# Tuning a nanobody against holo-[acyl-carrier-protein] synthase

The starting design is a 124-residue nanobody modelled against bacterial holo-[acyl-carrier-protein] synthase, with CDR3 lying along a target strand and CDR1 and CDR2 resting nearby. All structures and binding changes here come from computation, and none has been checked by experiment.

Target sequence: MKVGTDIIQIDRIEKLIDRYGDTFKQRYLSKEEIAAAKKVETLAGYWAAKEAIAKAFGCGIGAQLAFHDIMIAKDSRGAPYFTLSDEALKTYTIHSASISISHDGGFAIAVAAIDFEAA

Starting nanobody: QVQLVESGGGLVQAGGSLRLSCAASGRTFIIQIMGWFRQAPGKEREFVAAIRWSSGSTYYADSVKGRFTISRDNAKNTVYLQMNSLKPEDTAVYYCAASSFFSSTNVIEPYAYWGQGTQVTVSS

In silico complex, binder last:
Amino acid sequence: MKVGTDIIQIDRIEKLIDRYGDTFKQRYLSKEEIAAAKKVETLAGYWAAKEAIAKAFGCGIGAQLAFHDIMIAKDSRGAPYFTLSDEALKTYTIHSASISISHDGGFAIAVAAIDFEAA
Amino acid sequence: QVQLVESGGGLVQAGGSLRLSCAASGRTFIIQIMGWFRQAPGKEREFVAAIRWSSGSTYYADSVKGRFTISRDNAKNTVYLQMNSLKPEDTAVYYCAASSFFSSTNVIEPYAYWGQGTQVTVSS
């Protein structure tokens, strides 16, 4: 079991969106994610989630696992889930995974727990 | 682009058994969960069973627990549904489905790939 976490100030994301608009969103989100993320809290949560997932992989966001290698979605109850790009799915074998996203007090936090081994 | 092909449907008497198969082809490396759904005429499609590809963990609708068993053959990229003690209310088109998403709690919603379905008819 590997765990990754990230915390981010929502104001930081908001200021970047105010300055750069969709150009900033496109740096780390797919078209589908942009269409689904209506609030700045959700936008910050998606950033924290992708950072948390990459930390659980042990590499952080970078050449091995980029922001666009990770796609976040929510079920009808608002629970987040994710998939990876084709290249990442070919590279990594994941036994199980869970993510959680929360925001309060001007912060968004995400936790990712990933099991790479069969039980 | 994952293709799913169901087989094994047919007519069977109540109390009988049937085994469905679903073979996956194409980009099968993306599959994280496979499942079975069914739809009777005039009803909504409903969840039957699911299996996580890597762990083999299984999930069942309450209406089929103890009667149906989902299993997998990773070498053949195939999932099976063994249906025992069949009832007339099990009559439906059975669909195989697959998902590329990682979800710890929801095995019902994230399916993007669907087979064409196979008819199961249970006569009284």
């Amino acid at each position: 079991m590997k765990v990754g976490t990230d915390i981010i100030q929502i104001d930081r994301i908001e200021k970047l969106i105010d300055r750069y608009g969709d150009t900033f969103k496109q740096r780390y989100l797919s078209k589908e994610e942009i269409a689904a993320a209506k609030k700045v809290e959700t936008l910050a949560g998606y950033w924290a989630a992708k950072e948390a997932i990459a930390k659980a992989f042990g590499c952080g966001i970078g050449a091995q696992l980029a922001f666009h290698d990770i796609m976040i979605a929510k079920d009808s109850r608002g629970a987040p889930y994710f998939t990876l790009s084709d290249e990442a799915l070919k590279t990594y074998t994941i036994h199980s995974a869970s993510i959680s996203i929360s925001h309060d007090g001007g912060f968004a936090i995400a936790v990712a727990a990933i099991d790479f081994e069969a039980a | 682009q994952v293709q799913l092909v169901e087989s094994g449907g047919g007519l069977v008497q109540a109390g009988g058994s049937l085994r469905l198969s679903c073979a996956a082809s194409g980009r099968t490396f993306i599959i994280q969960i496979m499942g079975w759904f069914r739809q009777a005429p005039g009803k909504e499609r409903e969840f039957v069973a699911a299996i996580r590809w890597s762990s083999g963990s299984t999930y069942y609708a309450d209406s089929v627990k103890g009667r149906f068993t989902i299993s997998r053959d990773n070498a053949k990229n195939t999932v099976y549904l063994q249906m025992n003690s069949l009832k007339p209310e099990d009559t439906a088109v059975y669909y195989c489905a697959a998902s590329s998403f990682f979800s710890s709690t929801n095995v019902i919603e994230p399916y993007a790939y669907w087979g064409q379905g196979t008819q199961v008819t249970v006569s009284s």

Numbering is sequential along each chain and follows no antibody scheme. In CDR3, Phe101 and Phe102 sit against the target strand spanning Tyr81 to Leu84, while Asn106 and Glu109 reach the region of target Asp75 and Ser76. CDR1 meets the helix bearing Asp86, Leu89 and Lys90, and CDR2 lies by target Ile94 and His95.

Each candidate carries one nanobody substitution and is compared with the reference, meaning the best design so far.

## 1. p.Phe102Gly

Phe102 in CDR3 shares a backbone hydrogen bond with target Phe82 and contacts that residue, Thr83, Leu84, Leu89, Ile94 and Ala97. With glycine, predicted binding is sharply reduced, and the starting design remains the reference. The candidate cannot be placed reliably on the target. Removing the ring probably leaves a largely hydrophobic patch uncovered and loosens the loop.

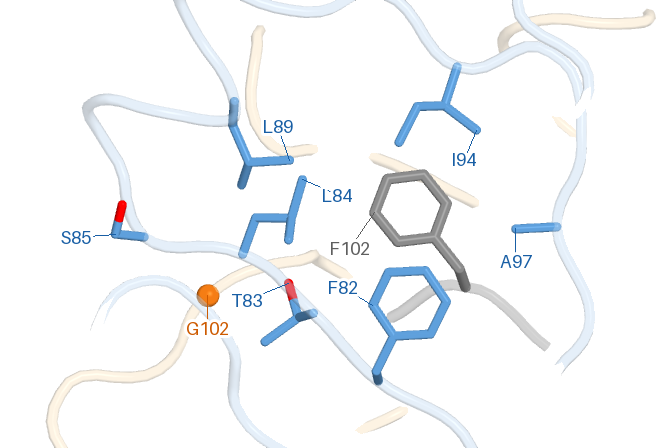
p.Phe102Gly laid onto the reference pose near target Phe82, Leu84, Leu89 and Ile94, with the old side chain gray, the new residue orange and target residues blue. Throughout, dashed lines are the polar contacts of just the one model drawn; the text counts only contacts that most of the models share.

## 2. p.Gln32Leu

Gln32 in CDR1 only grazes target Leu89 and Ile94. Leucine is predicted to be strongly deleterious and is dropped. No trustworthy binding arrangement emerges, which such slight contacts do not explain. The glutamine may help hold the nanobody's own loops in shape.

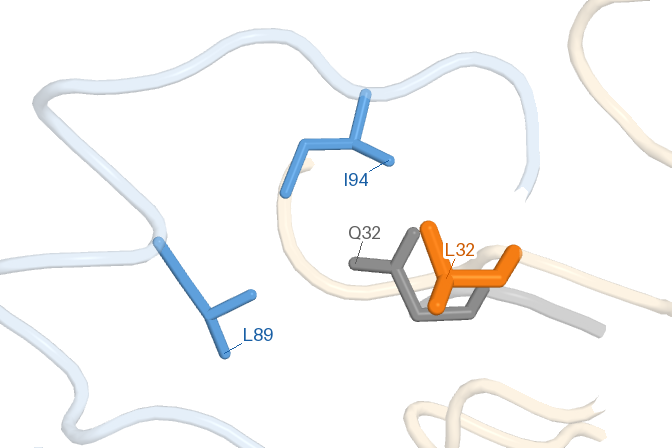
p.Gln32Leu beside target Leu89 and Ile94.

## 3. p.Arg27Val

Arg27 in CDR1 forms a salt bridge with Asp86 on the target helix. Valine is predicted to boost binding, so this candidate becomes the reference.

Val27 hardly reaches Asp86. Nanobody Ser104 also loses contact with target Ser98, and Asn106 loses its hydrogen bond to target Asp75, so the contacts do not account for the gain. One possibility is that an exposed salt bridge repays little of the cost of ordering a long side chain.

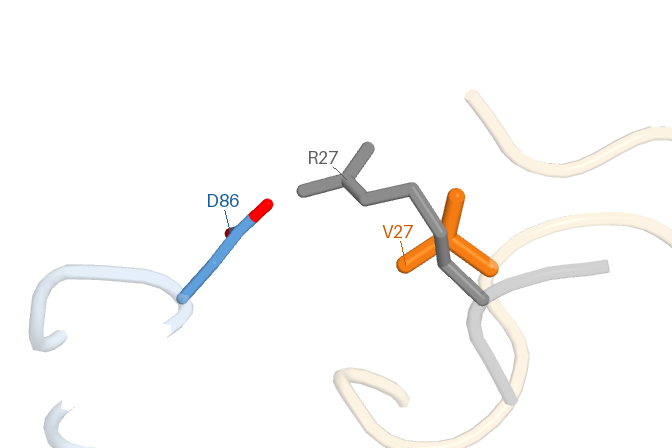
p.Arg27Val next to target Asp86.

## 4. p.Ser54Arg

In the current reference, Ser54 of CDR2 just brushes target Thr93, Ile94 and His95. Predicted binding is improved by arginine, which joins Val27 in the new reference. Arg54 rests against Ile94 and His95, suggesting that its long, flexible chain covers surface that serine cannot.

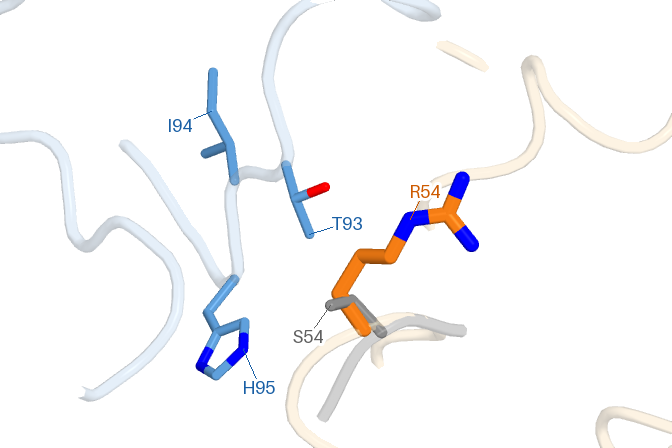
p.Ser54Arg with target Thr93, Ile94 and His95.

## 5. p.Phe102Tyr

Here a hydroxyl is added to the CDR3 ring that lies among target Phe82, Leu84, Leu89, Ile94 and Ala97. The substitution is predicted to diminish binding greatly, and phenylalanine stays. The nanobody shifts, leaving Tyr102 without any consistent target contact. The patch seems to need a ring that is fully nonpolar and no longer than phenylalanine.

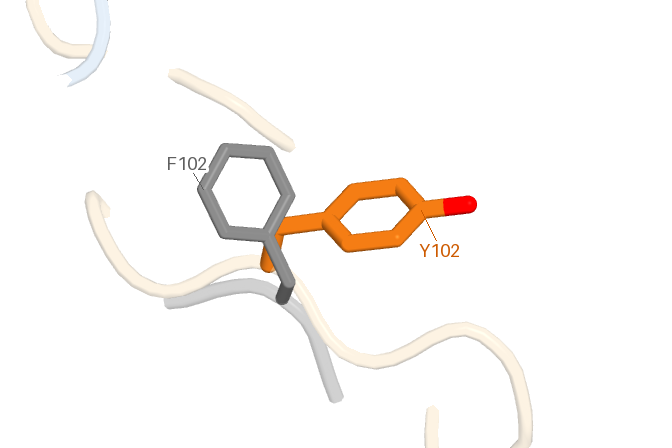
p.Phe102Tyr with the reference nanobody laid onto the new pose, where no target residue is near enough to draw.

## 6. p.Phe29Asn

Phe29 in CDR1 leans against Asp86 and Lys90 of the target helix. Predicted binding is much reduced with asparagine, so the reference stands.

Asn29 makes only glancing contact with Leu89 and Lys90. Nanobody Ser55 loses target His95, and Phe102 loses target Leu84. Hydrogen bonds appear from nanobody Ser100, Ser104 and Asn106, but they apparently cannot make up for a broad ring covering the helix.

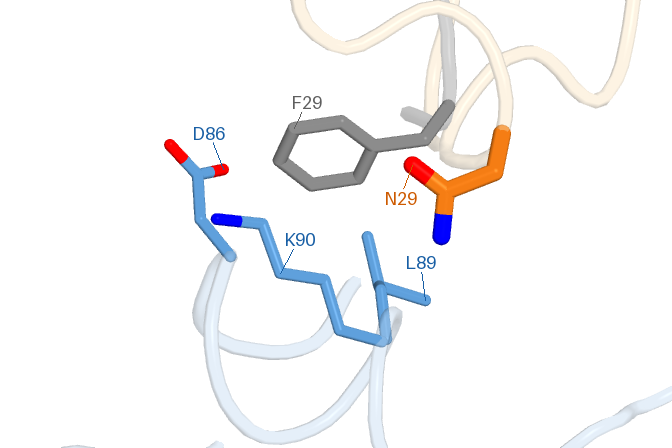
p.Phe29Asn near target Asp86, Leu89 and Lys90.

## 7. p.Arg54Tyr

Arg54 in CDR2 lies against target Ile94 and His95. Tyrosine is predicted to be highly deleterious, and arginine is retained. Tyr54 contacts Thr93 instead, and a few gains elsewhere, including nanobody Phe29 against target Leu89, do not rescue it. Size alone is therefore unlikely to explain arginine's advantage over serine; flexibility or positive charge may matter.

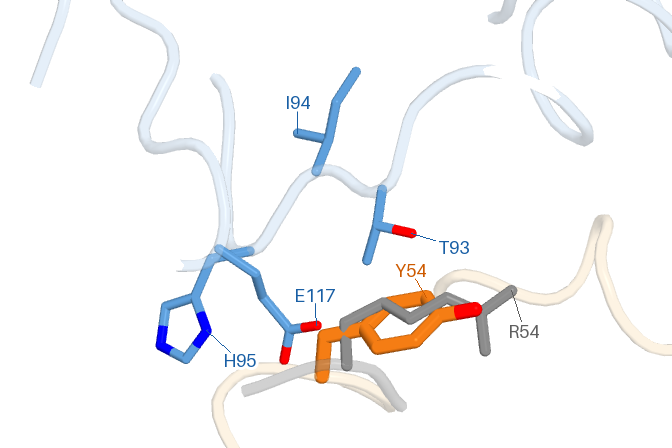
p.Arg54Tyr with target Thr93, Ile94, His95 and Glu117.

## 8. p.Ser55His

The neighboring CDR2 residue, Ser55, touches target His95. With histidine, predicted binding is essentially unchanged, and the reference keeps serine. His55 touches the same residue, while nanobody Arg54 loses target Ile94. The position seems to have room for a larger side chain, but this one finds no new partner.

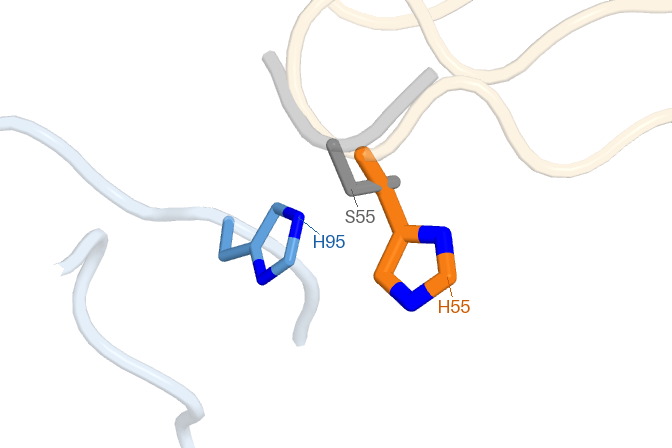
p.Ser55His beside target His95.

## 9. p.Phe29Gln

This candidate puts glutamine in place of the CDR1 ring that covers target Asp86 and Lys90. It is predicted to diminish binding substantially and is set aside.

Gln29 only skims Leu89 and Lys90. Nanobody Val27 and Ile30 pick up contacts on the helix, but Arg54, Ser55 and Phe102 each lose one. A longer amide evidently replaces the aromatic surface no better than asparagine does.

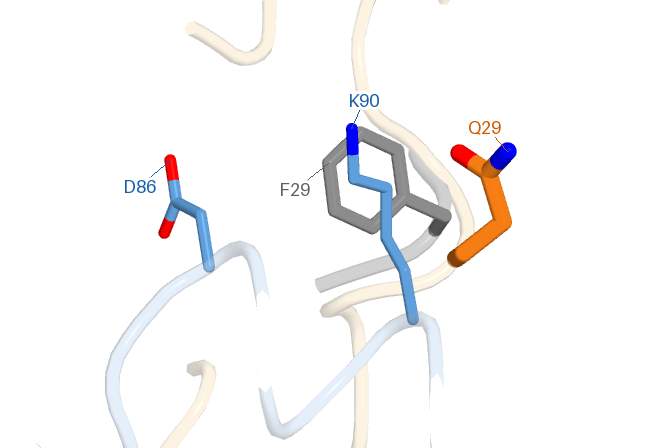
p.Phe29Gln near target Asp86 and Lys90.

## 10. p.Glu109His

Glu109 in CDR3 contacts target Asp75 and Ser76, hydrogen bonding to both the side chain and backbone of the serine. Histidine is predicted to be severely deleterious, so glutamate stays. The modelled complex becomes too uncertain to assign contacts. An acid beside Asp75 might look unfavorable, but its bonds to Ser76 probably secure this end of the interface.

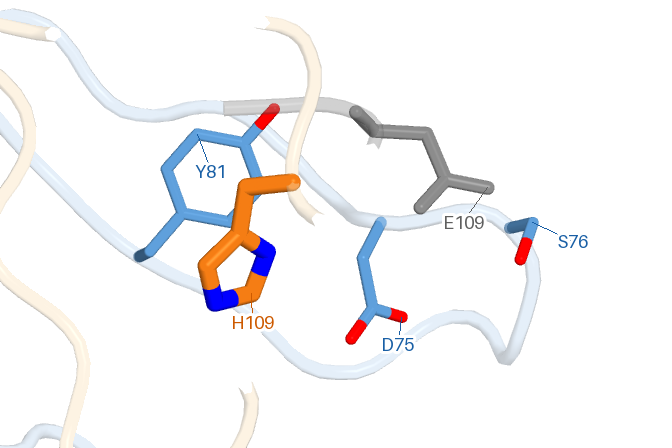
p.Glu109His with target Asp75, Ser76 and Tyr81.

## 11. p.Phe102Glu

Glutamate replaces the CDR3 phenylalanine that contacts target Phe82, Leu84, Leu89, Ile94 and Ala97. Predicted binding is drastically reduced, leaving the reference as it is. No dependable pose is found. Burying a charge among these residues should be costly, and together with glycine and tyrosine, the result points to a need for a closely fitting hydrophobic group.

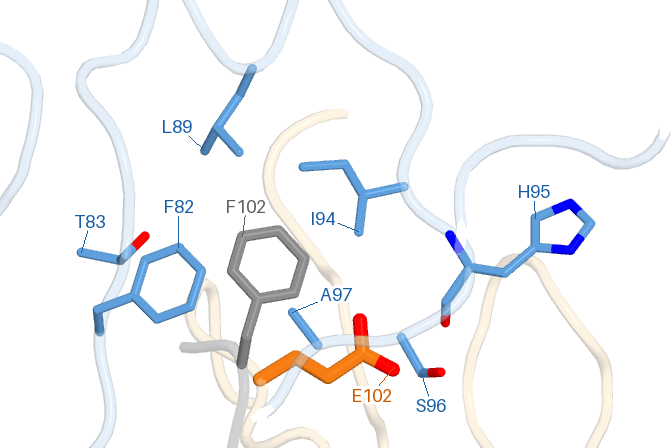
p.Phe102Glu laid onto the reference pose near target Phe82, Leu89, Ile94 and Ala97.

## 12. p.Phe29Pro

Proline is tried at the CDR1 position facing target Asp86 and Lys90. It is predicted to diminish binding markedly and is not carried forward.

Pro29 keeps Lys90 but loses Asp86, while nanobody Arg54 loses target Ile94 and Phe102 loses target Thr83. The hydrogen bonds gained with asparagine appear again, without rescuing the candidate. All three replacements lack phenylalanine's broad face, the likeliest shared cause, and proline may also distort the loop.

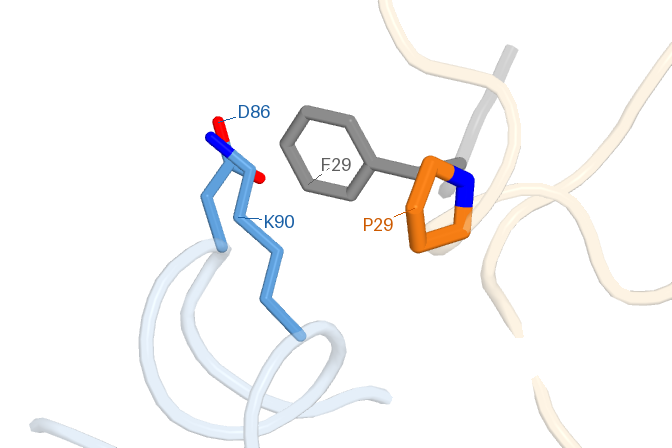
p.Phe29Pro beside target Asp86 and Lys90.

## 13. p.Phe101Tyr

Phe101 in CDR3 lies along target Tyr81, Phe82 and Thr83. The added hydroxyl is predicted to be strongly deleterious, and the reference holds. Tyr101 keeps these partners and adds Ala73, although nanobody Arg54 loses target Ile94. Those changes do not explain so large a penalty. The hydroxyl may be shielded from water without finding a partner.

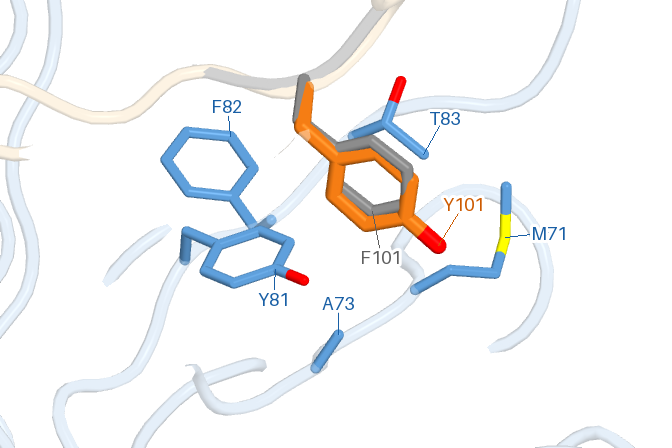
p.Phe101Tyr with target Met71, Ala73, Tyr81, Phe82 and Thr83.

## 14. p.Ser103Thr

Ser103 in CDR3 sits against target Tyr81. Predicted binding is reduced with threonine, so serine is kept. Thr103 still touches Tyr81, but nanobody Glu109 fits less closely against target Ser76. The extra methyl group may nudge the loop out of position.

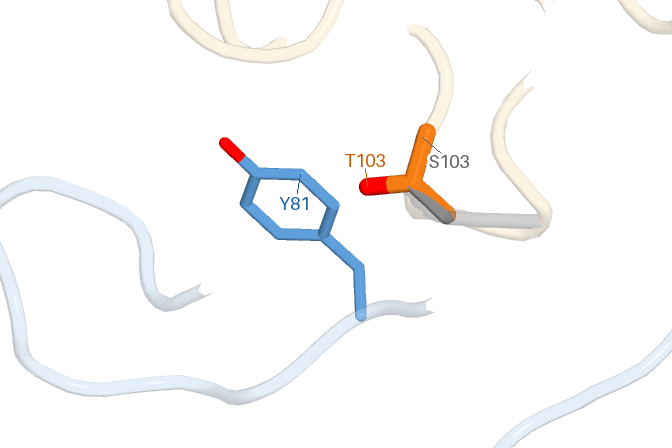
p.Ser103Thr against target Tyr81.

## 15. p.Ser100Arg

Ser100 in CDR3 hydrogen bonds to target Thr83 through its backbone. Arginine is predicted to be beneficial, and this candidate becomes the reference.

Arg100 keeps the backbone bond, lies against Thr83 and hydrogen bonds to it through its side chain. It also bonds to the backbone of target Leu84 and forms a salt bridge with Asp86. Elsewhere, nanobody Phe29 gains target Leu89, Phe101 gains Ala73 and Ser104 bonds to Ser98, while Phe102 loses Thr83. Arginine probably suits this site because its chain is supported along the strand and its tip finds several polar partners.

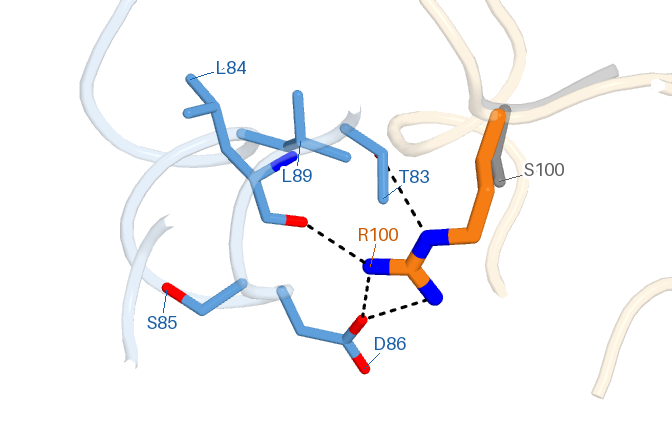
p.Ser100Arg with target Thr83, Leu84, Ser85, Asp86 and Leu89.

## What this target wants from a binder

The best design is p.Arg27Val/p.Ser54Arg/p.Ser100Arg. Its predicted binding is greatly improved over the start, and its interface is modelled with confidence.

Final nanobody: QVQLVESGGGLVQAGGSLRLSCAASGVTFIIQIMGWFRQAPGKEREFVAAIRWRSGSTYYADSVKGRFTISRDNAKNTVYLQMNSLKPEDTAVYYCAASRFFSSTNVIEPYAYWGQGTQVTVSS

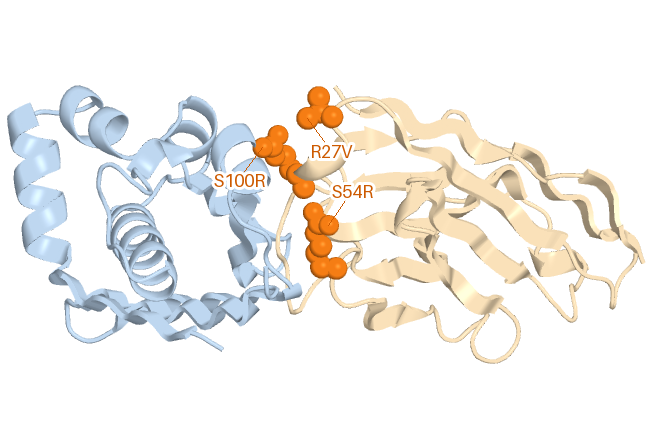
The final complex, with the target pale blue, the nanobody pale orange and side chains that differ from the start as orange spheres.

The predictions favor an interface carried by three nanobody phenylalanines. Phe102 covers the hydrophobic patch of target Phe82, Leu84, Leu89, Ile94 and Ala97, Phe101 lies along the strand at Tyr81 to Thr83, and Phe29 rests on the helix at Asp86, Leu89 and Lys90.

Around them, the models favor Arg100 reaching target Thr83, Leu84 and Asp86, a long, flexible Arg54 by target His95, and Glu109 bonding to target Ser76. Position 27 does better with valine than arginine, and position 55 accepts serine or histidine. Small Ser103 and polar Gln32 are worth keeping, despite their modest contacts.

The predictions argue against tyrosine at 54, 101 or 102, glycine or glutamate at 102, and an amide or proline at 29. They also caution against judging by hydrogen bonds alone, since several candidates gain them and still fare much worse.